Edits to an antibody Fv against a bacterial cytoplasmic protein

The starting design was an antibody Fv that could not be placed with confidence on its target, a bacterial cytoplasmic protein. All structures and outcomes described here were computed from modelled interfaces, and none was measured.

Target sequence: MSIHIIPVNKLSAKALQGVIEEFISRNGTDYGAVEASLETMFRQVKSKLKDGSVVLVFDDETETTNIFLADDPILKKLR

Starting design: VH: EVQLVQSGAEVKKPGESLKISCKGSGYTFTNYDIGWVRQMPGKGLEWMGFIQPFDDVTNYAPSFQGQVTISADKSISTAYLQWSSLKASDTAMYYCAREREHDVYSYMDSWGQGTLVTVSS VL: DIQMTQSPSSLSASVGDRVTITCRASQSIYSYLAWYQQKPGKAPKLLIYAASSLESGVPSRFSGSGSGTDFTLTISSLQPEDFATYYCQQYTITPYTFGQGTKVEIK

A model of the two together, with the target as the first chain:
């Protein structure tokens, strides 16, 4: 297991923005009747970081940082 | 000058409803979250929750979830704290504060003067 | 929830004394800690953010230090106007909990 939960302050503001935007892009779907602006979606992800429902995860093997749900099964193997 | 001006003191009976206000001025209201803090008589500070006036997203401390409603009217730069049925244990000073972002998290950089709520039978 | 424990709960000191207040988090909060001053009958006022950054307009006799779980507020030379209660607050995860407060009395 080569992944680690990391604090937000390990990322620059620009890097954090990129990680969040990638998360939005990866999880973005056509909402059909209601579309949220990019700014609204960005704020929603920030709010989830604030309450701990999502976390930043660094993967040593790929040297990438991604956002995971805090209750994601893969994270239950970490301490 | 950043200012948060709260509504005046309230004297209420158990079971009554109440909505207190916090009006921000001297800054762009929708750029900052507004947090609420309770201070019971002779006690310390308790963070209750916040609202993001930009999109009305709220976050509540677990002990206050379902006990109060936090809302905002951004057209008049005002945040609200509301009870549908007050209890004697709601007697406290209530502060609003502007939350300043540090990374994705926030601390309270400007505080309202407080609203004293007294609930007695 | 992250618990914040301040010590001491109260202290008395003389003008000119160096005063130290500590704050301990139940888990690492990195440097996401703020210190507030509250005088009797007044709203709290921000002193320190990011554990050690002095808020604009706050006298330089106030300083903050620490990271992880252990944090300190220091008043290098206590002044009569520093009679107040001081609170720490973690802001790394909601609820953004406060410490219980430390009351500083001037002898």
């Amino acid at each position: 297991m080569s992944i680690h939960i990391i604090p937000v302050n390990k990322l620059s503001a620009k890097a954090l923005q990129g990680v969040i935007e990638e998360f939005i892009s990866r999880n973005g779907t056509d909402y059909g009747a209601v579309e949220a602006s990019l700014e609204t979606m960005f704020r929603q992800v920030k709010s989830k970081l604030k309450d701990g429902s999502v976390v930043l995860v660094f993967d040593d093997e790929t040297e990438t940082t991604n956002i995971f749900l805090a209750d994601d099964p893969i994270l239950k193997k970490l301490r | 000058e950043v200012q948060l001006v709260q509504s005046g003191a309230e004297v209420k009976k158990p079971g009554e409803s109440l909505k207190i206000s916090c009006k921000g001025s001297g800054y762009t209201f929708t750029n900052y979250d507004i947090g609420w803090v309770r201070q019971m008589p002779g006690k310390g500070l308790e963070w209750m929750g916040f609202i993001q006036p930009f999109d009305d997203v709220t976050n509540y401390a677990p002990s206050f979830q379902g006990q109060v409603t936090i809302s905002a009217d951004k057209s008049i730069s005002t945040a609200y704290l509301q009870w549908s049925s007050l209890k004697a244990s709601d007697t406290a000073m209530y502060y609003c504060a502007r939350e300043r972002e540090h990374d994705v998290y926030s601390y309270m950089d400007s505080w309202g003067q407080g609203t004293l709520v007294t609930v007695s039978s | 929830d992250i618990q914040m424990t301040q010590s001491p709960s109260s202290l008395s000191a003389s003008v000119g004394d160096r005063v130290t207040i500590t704050c301990r988090a139940s888990q690492s909060i990195y440097s996401y800690l703020a210190w507030y001053q509250q005088k009797p009958g007044k709203a709290p006022k921000l002193l320190i953010y990011a554990a050690s950054s002095l808020e604009s307009g706050v006298p330089s006799r106030f300083s903050g230090s620490g990271s992880g779980t252990d944090f300190t507020l220091t008043i290098s030379s206590l002044q009569p106007e520093d009679f107040a209660t001081y609170y720490c607050q973690q802001y790394t995860i909601t609820p953004y909990t406060f410490g219980q407060g430390t009351k500083v009395e001037i002898k």

Numbering runs sequentially along each chain. Antibody residues are marked VH or VL, and unmarked residues belong to the target.

The first candidate was VH V57I/D103Q, and its predicted binding strength was higher than that of the starting design. A defined pose emerged, with VH I57 in CDR-H2 against the helical Q44, and VH Q103 in CDR-H3 against V8 and N9. Both side chains were larger than their predecessors and may have reached the surface more easily. This became the current lead.

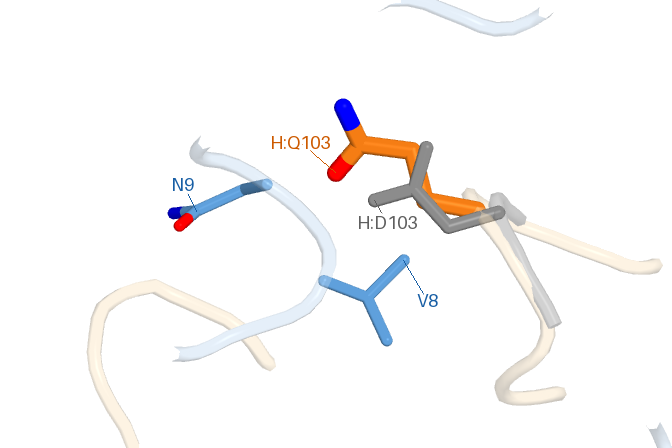
VH D103Q beside target V8 and N9, with the old side chain in gray, the new one in orange and target residues in blue. These views use one predicted model apiece and draw its polar contacts as dashes; a bond that most other predictions lack is treated as absent in the text.

VH N59T with VL Y30F seemed to diminish predicted affinity. VH N59 in CDR-H2 had grazed D51, while VL Y30 in CDR-L1 had rested on the loop residue P7. The candidate had no reliable pose, and since phenylalanine retains the ring, lost ring packing was not an obvious explanation.

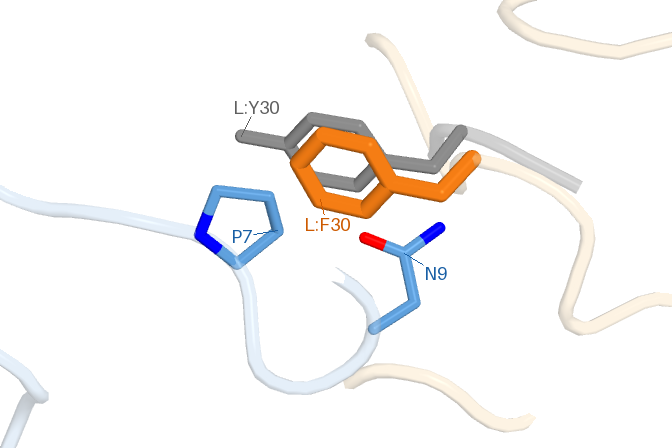
VL Y30F with target P7 and N9.

VH F54H/D55T appeared neutral for computed binding. In CDR-H2, VH H54 kept the phenylalanine's contact with R43 but lost E39, while VH T55 packed against T40 and R43, which the aspartate had only brushed. The loss and gain may have cancelled, and the lead was unchanged.

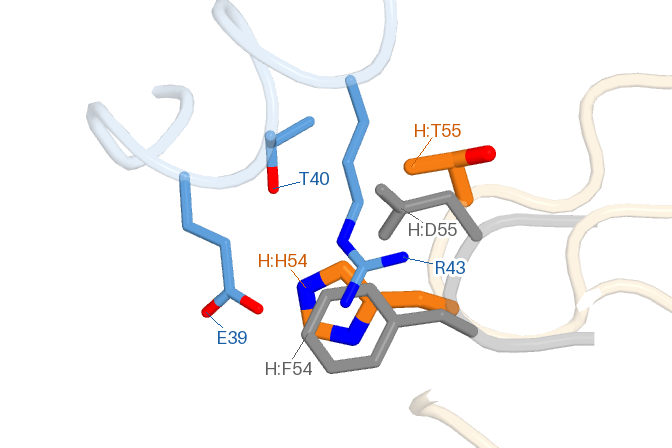
VH F54H/D55T with target E39, T40 and R43.

VH Q52N/Y105R strongly disfavored binding in the model. VH Q52 in CDR-H2 had lightly touched R43, S47 and K50, and VH Y105 in CDR-H3 had lain against V8 and K50. No dependable pose remained. An arginine near K50 could have been repelled, though the shorter side chain at VH 52 may also have contributed.

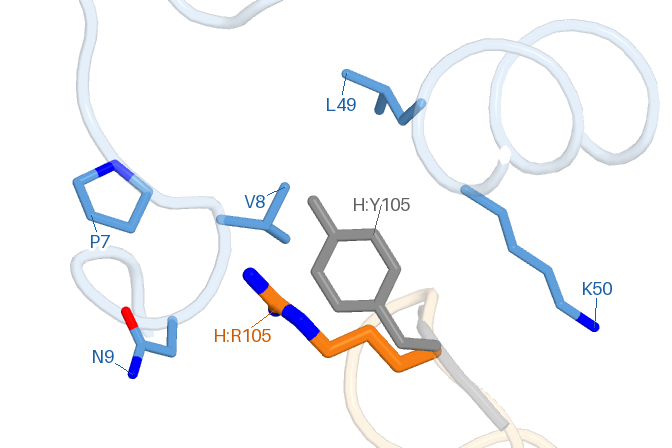
VH Y105R with target P7, V8, N9, L49 and K50.

Predicted binding strength for VH Q52S with VL I93S was lower than for the current lead. VL I93 in CDR-L3 had covered D51 and G52, where a helix ends. Two small serines would offer less packing surface, which might explain why the placement became uncertain.

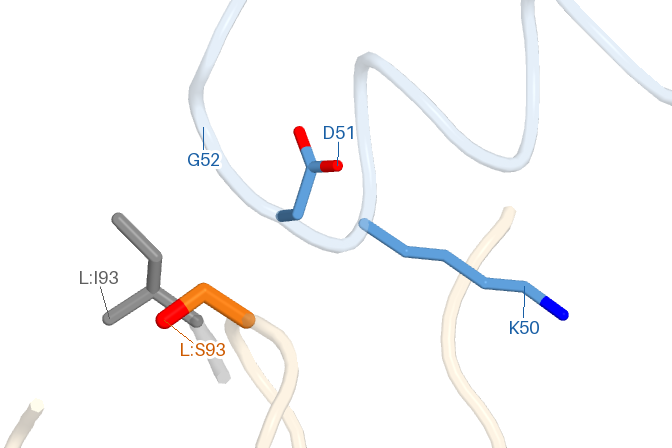
VL I93S with target K50, D51 and G52.

VH Q52R/I57V seemed to reduce modelled affinity, again leaving the pose unresolved. It put a positive charge near R43 and K50 and shortened the side chain that had met Q44. Shorter and longer replacements for VH Q52 had now both fared poorly, though never alone.

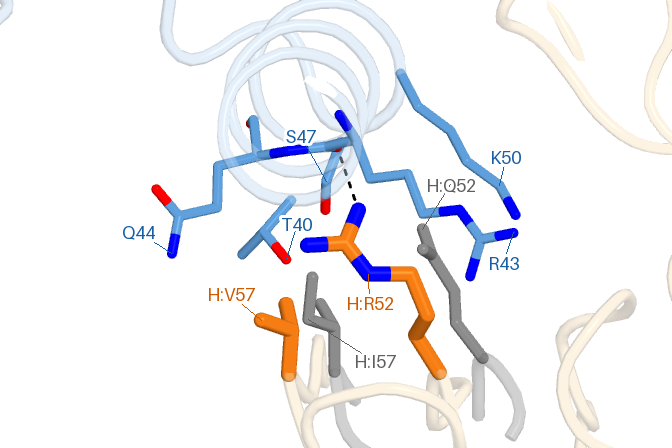
VH Q52R/I57V with target T40, R43, Q44, S47 and K50.

VH Q103G with VL Y30R appeared to compromise predicted binding severely. Glycine removed the side chain lying on V8 and N9, and arginine replaced the ring on P7. Both edits affected the same stretch of the target, perhaps leaving too little to hold the Fv, which had no clear placement.

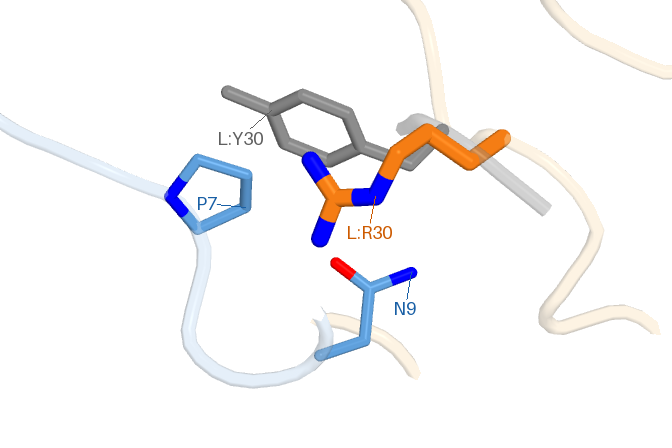
VL Y30R with target P7 and N9.

VH Y105R with VL Y32L heavily disfavored computed binding, and no trustworthy pose was found. VL Y32 in CDR-L1 had packed against N9 and hydrogen bonded to its backbone, a bond the leucine side chain cannot make. A second large drop with VH R105 also cast suspicion on that arginine.

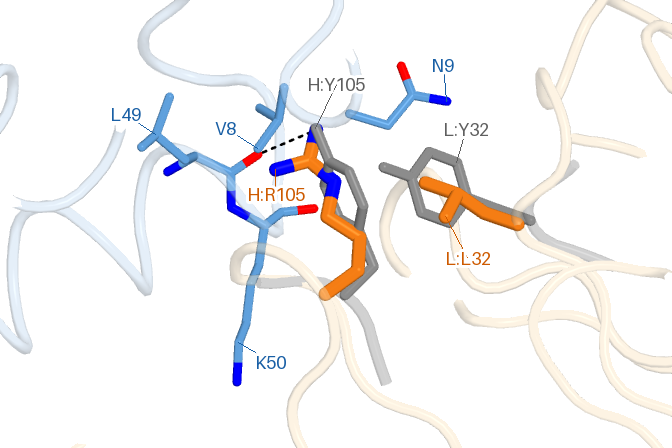
VH Y105R and VL Y32L with target V8, N9, L49 and K50.

Predicted binding strength for VH Q103D with VL T92L was about level with the current lead. VH D103 kept V8 but lost N9, VL L92 in CDR-L3 added a glancing contact with L49 to one with K50, and VH V104 stopped packing against K50. Glutamine at VH 103 thus seemed dispensable in this setting, but the lead retained it.

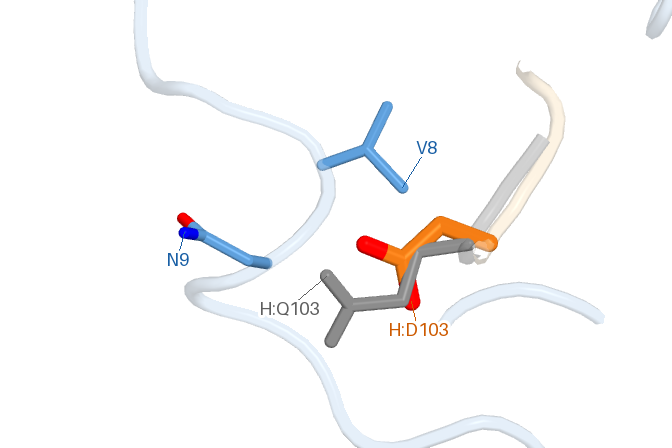
VH Q103D with target V8 and N9.

VH Y105S with VL Y30Q seemed to diminish predicted affinity sharply. Polar side chains replaced two rings, one on V8 and K50 and the other on P7. Losing both broad surfaces together may have been why the Fv could no longer be placed reliably.

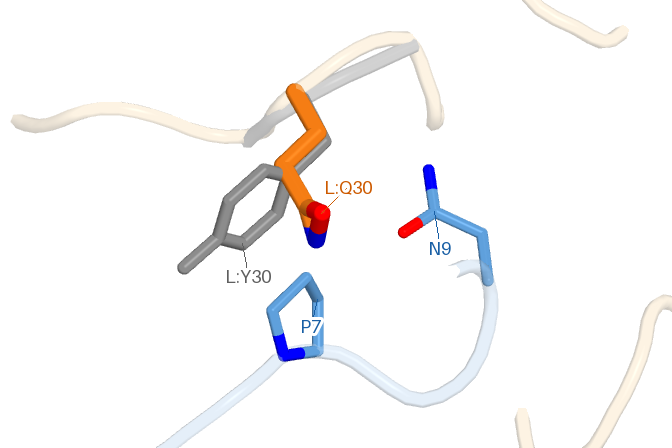
VL Y30Q, laid onto the earlier design's pose, with target P7 and N9.

VH D55G/N59M appeared to boost modelled binding. Where asparagine had scarcely reached D51, the longer, flexible VH M59 packed along S47 and D51, a plausible source of the gain. VH G55 only skimmed T40, and VH Q52 settled against R43. Although VL Y32 lost its hydrogen bond to N9 and VL I93 left G52, this became the current lead.

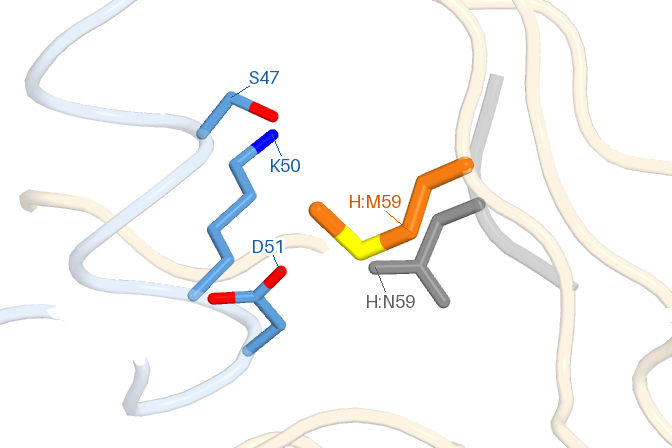
VH N59M with target S47, K50 and D51.

VH M59N with VL T94P strongly disfavored predicted binding, with no settled pose. Besides giving up the methionine's packing, it altered VL T94 in CDR-L3, which had lain against K50 and shared a backbone-to-backbone hydrogen bond with it. Proline lacks an amide hydrogen and restricts the backbone, so it could have disrupted that pairing.

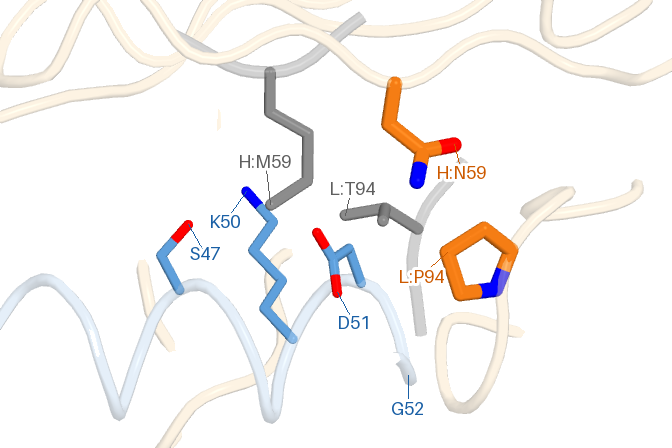
VL T94P and VH M59N with target S47, K50, D51 and G52.

Computed binding strength for VH D33Y with VL T92L was far lower than for the current lead. VH D33 in CDR-H1 had formed a salt bridge with K50, whereas VL T92 had no persistent contact by this stage. Tyrosine removed the charge pairing, but without a credible pose the drop could not be assigned to either edit.

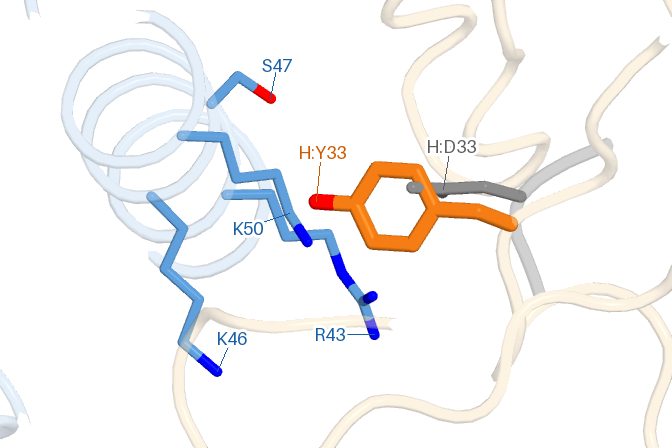
VH D33Y with target R43, K46, S47 and K50.

VL Y30I/T94D seemed to weaken predicted affinity greatly, and the placement was again uncertain. The edits removed the ring from P7 and changed the threonine that had bonded to the K50 backbone. Aspartate might suit a nearby lysine, but here it may also have faced repulsion from D51.

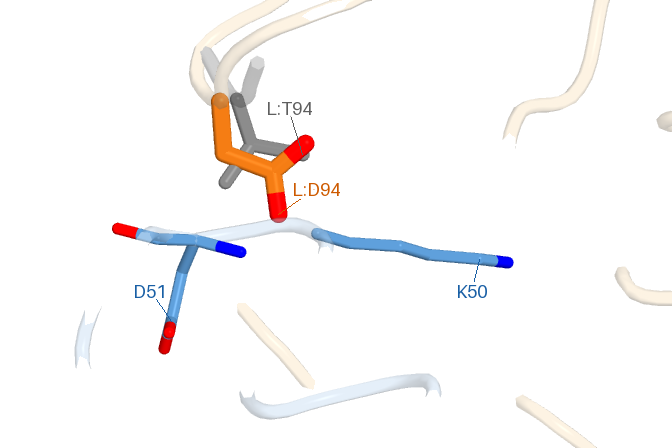
VL T94D, laid onto the earlier design's pose, with target K50 and D51.

VH D33Y/G55D/S106T appeared to improve modelled binding. VH Y33 packed against R43 and hydrogen bonded to K50, while VH E101 took over the salt bridge to that lysine, which may explain why the tyrosine was tolerated this time. The restored VH D55 packed against T40 and R43, with a hydrogen bond to the former and a salt bridge to the latter. VH T106 in CDR-H3, like the serine, only brushed K50. Elsewhere, VH Q103 gained packing on V8 and a hydrogen bond to the L11 backbone, while VH F54 left R43 and VH Y105 left K50. All three edits entered the current lead.

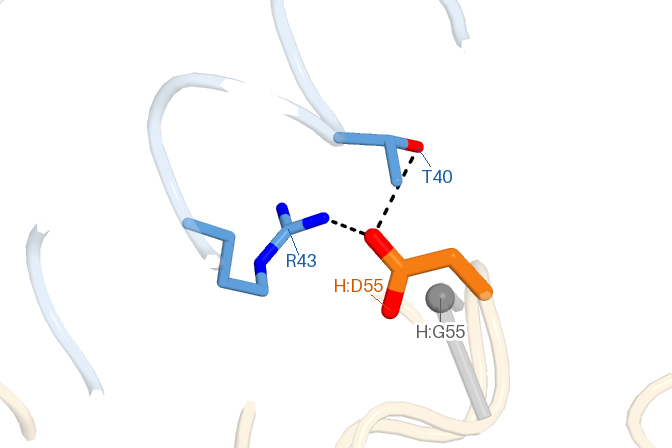
VH G55D with target T40 and R43.

VH R100Y/Y105Q, both in CDR-H3, favored predicted binding and was carried forward. Neither residue at VH 100 made lasting contact with the target. VH Q105 only grazed V8, where the tyrosine had packed and hydrogen bonded to the backbone, but VL Y32 regained its bond to N9. The edited residues' contacts did not explain the gain; a change in loop shape or the removal of a positive charge might. A ring at VH 105 was evidently no requirement in this background.

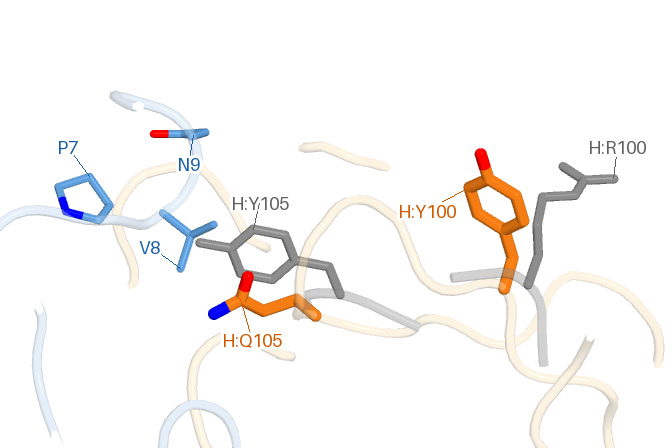
VH R100Y/Y105Q with target P7, V8 and N9.

Predicted binding strength for VH F54Y/I57L with VL Y32V was lower than for the current lead. VH Y54 added R43 to its contact with E39, VH L57 added Q44 to R43, and VH Q103 gained a hydrogen bond to the A13 backbone. However, VL V32 lost the bond to N9 and hardly reached that residue, VH Y33 and VH D55 stopped packing against R43, and VH Q103 left V8. These losses apparently outweighed the gains.

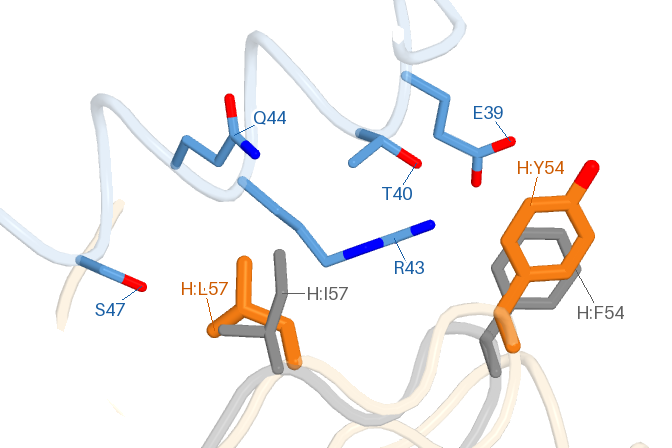
VH F54Y/I57L with target E39, T40, R43, Q44 and S47.

VH V104E with VL Y30L seemed to diminish computed affinity severely, leaving no reliable pose. VH V104 in CDR-H3 had nestled among V8, K46, L49 and K50, with its backbone hydrogen bonded to K50. Despite the two lysines, this pocket appeared largely nonpolar, and burying a glutamate there would probably be costly. The ring on P7 was removed at the same time.

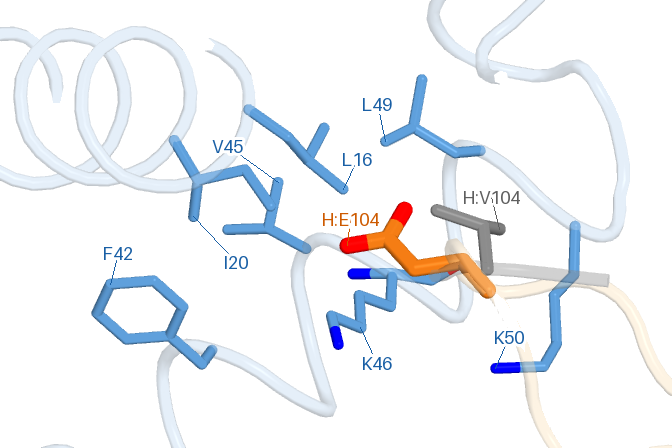
VH V104E, laid onto the earlier design's pose, with target L16, I20, F42, V45, K46, L49 and K50.

The best design overall was therefore the candidate that introduced VH R100Y/Y105Q. It differed from the start by VH D33Y/I57/N59M/R100Y/D103Q/Y105Q/S106T, had a confidently modelled interface, and was predicted to bind far better.

Final design: VH: EVQLVQSGAEVKKPGESLKISCKGSGYTFTNYYIGWVRQMPGKGLEWMGFIQPFDDITMYAPSFQGQVTISADKSISTAYLQWSSLKASDTAMYYCAREYEHQVQTYMDSWGQGTLVTVSS VL: DIQMTQSPSSLSASVGDRVTITCRASQSIYSYLAWYQQKPGKAPKLLIYAASSLESGVPSRFSGSGSGTDFTLTISSLQPEDFATYYCQQYTITPYTFGQGTKVEIK

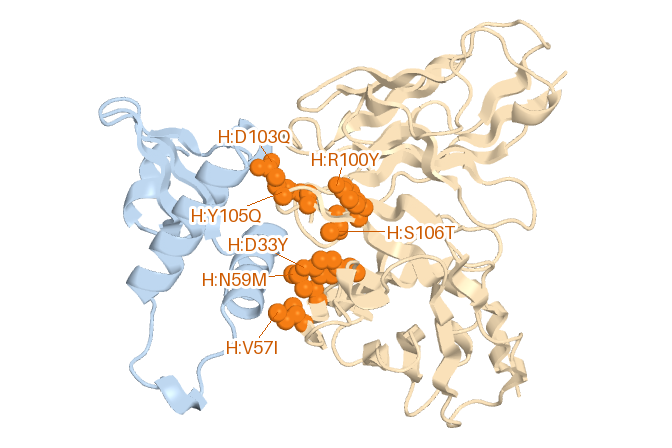
The final complex, with the target in pale blue, the binder in pale orange and side chains that differ from the start as orange spheres.

Overall, the predictions favored a binder that gripped the helical face from E39 to D51 together with the stretch from P7 to L16. K50 was central, receiving a salt bridge from VH E101, which also paired with K46, a hydrogen bond from VH Y33, backbone bonds from VH V104 and VL T94, and packing from VH F50 and VH M59. The favored arrangement thus included an acid at VH 101, a compact nonpolar residue at VH 104, threonine at VL 94 and a long, flexible side chain at VH 59. Around R43, it combined packing from VH Y33, VH Q52 and VH I57 with an aspartate at VH 55, although threonine and glycine had been tolerated there earlier. On the other patch, it kept tyrosines at VL 30 and VL 32 against P7 and N9, with VH Q103 reaching V8, L11 and L16.

The predictions argued against arginine at VH 52 or VH 105, an acid at VH 104, proline or aspartate at VL 94, and replacing either of those CDR-L1 tyrosines. Since every candidate combined several edits, these preferences remained inferences about individual positions.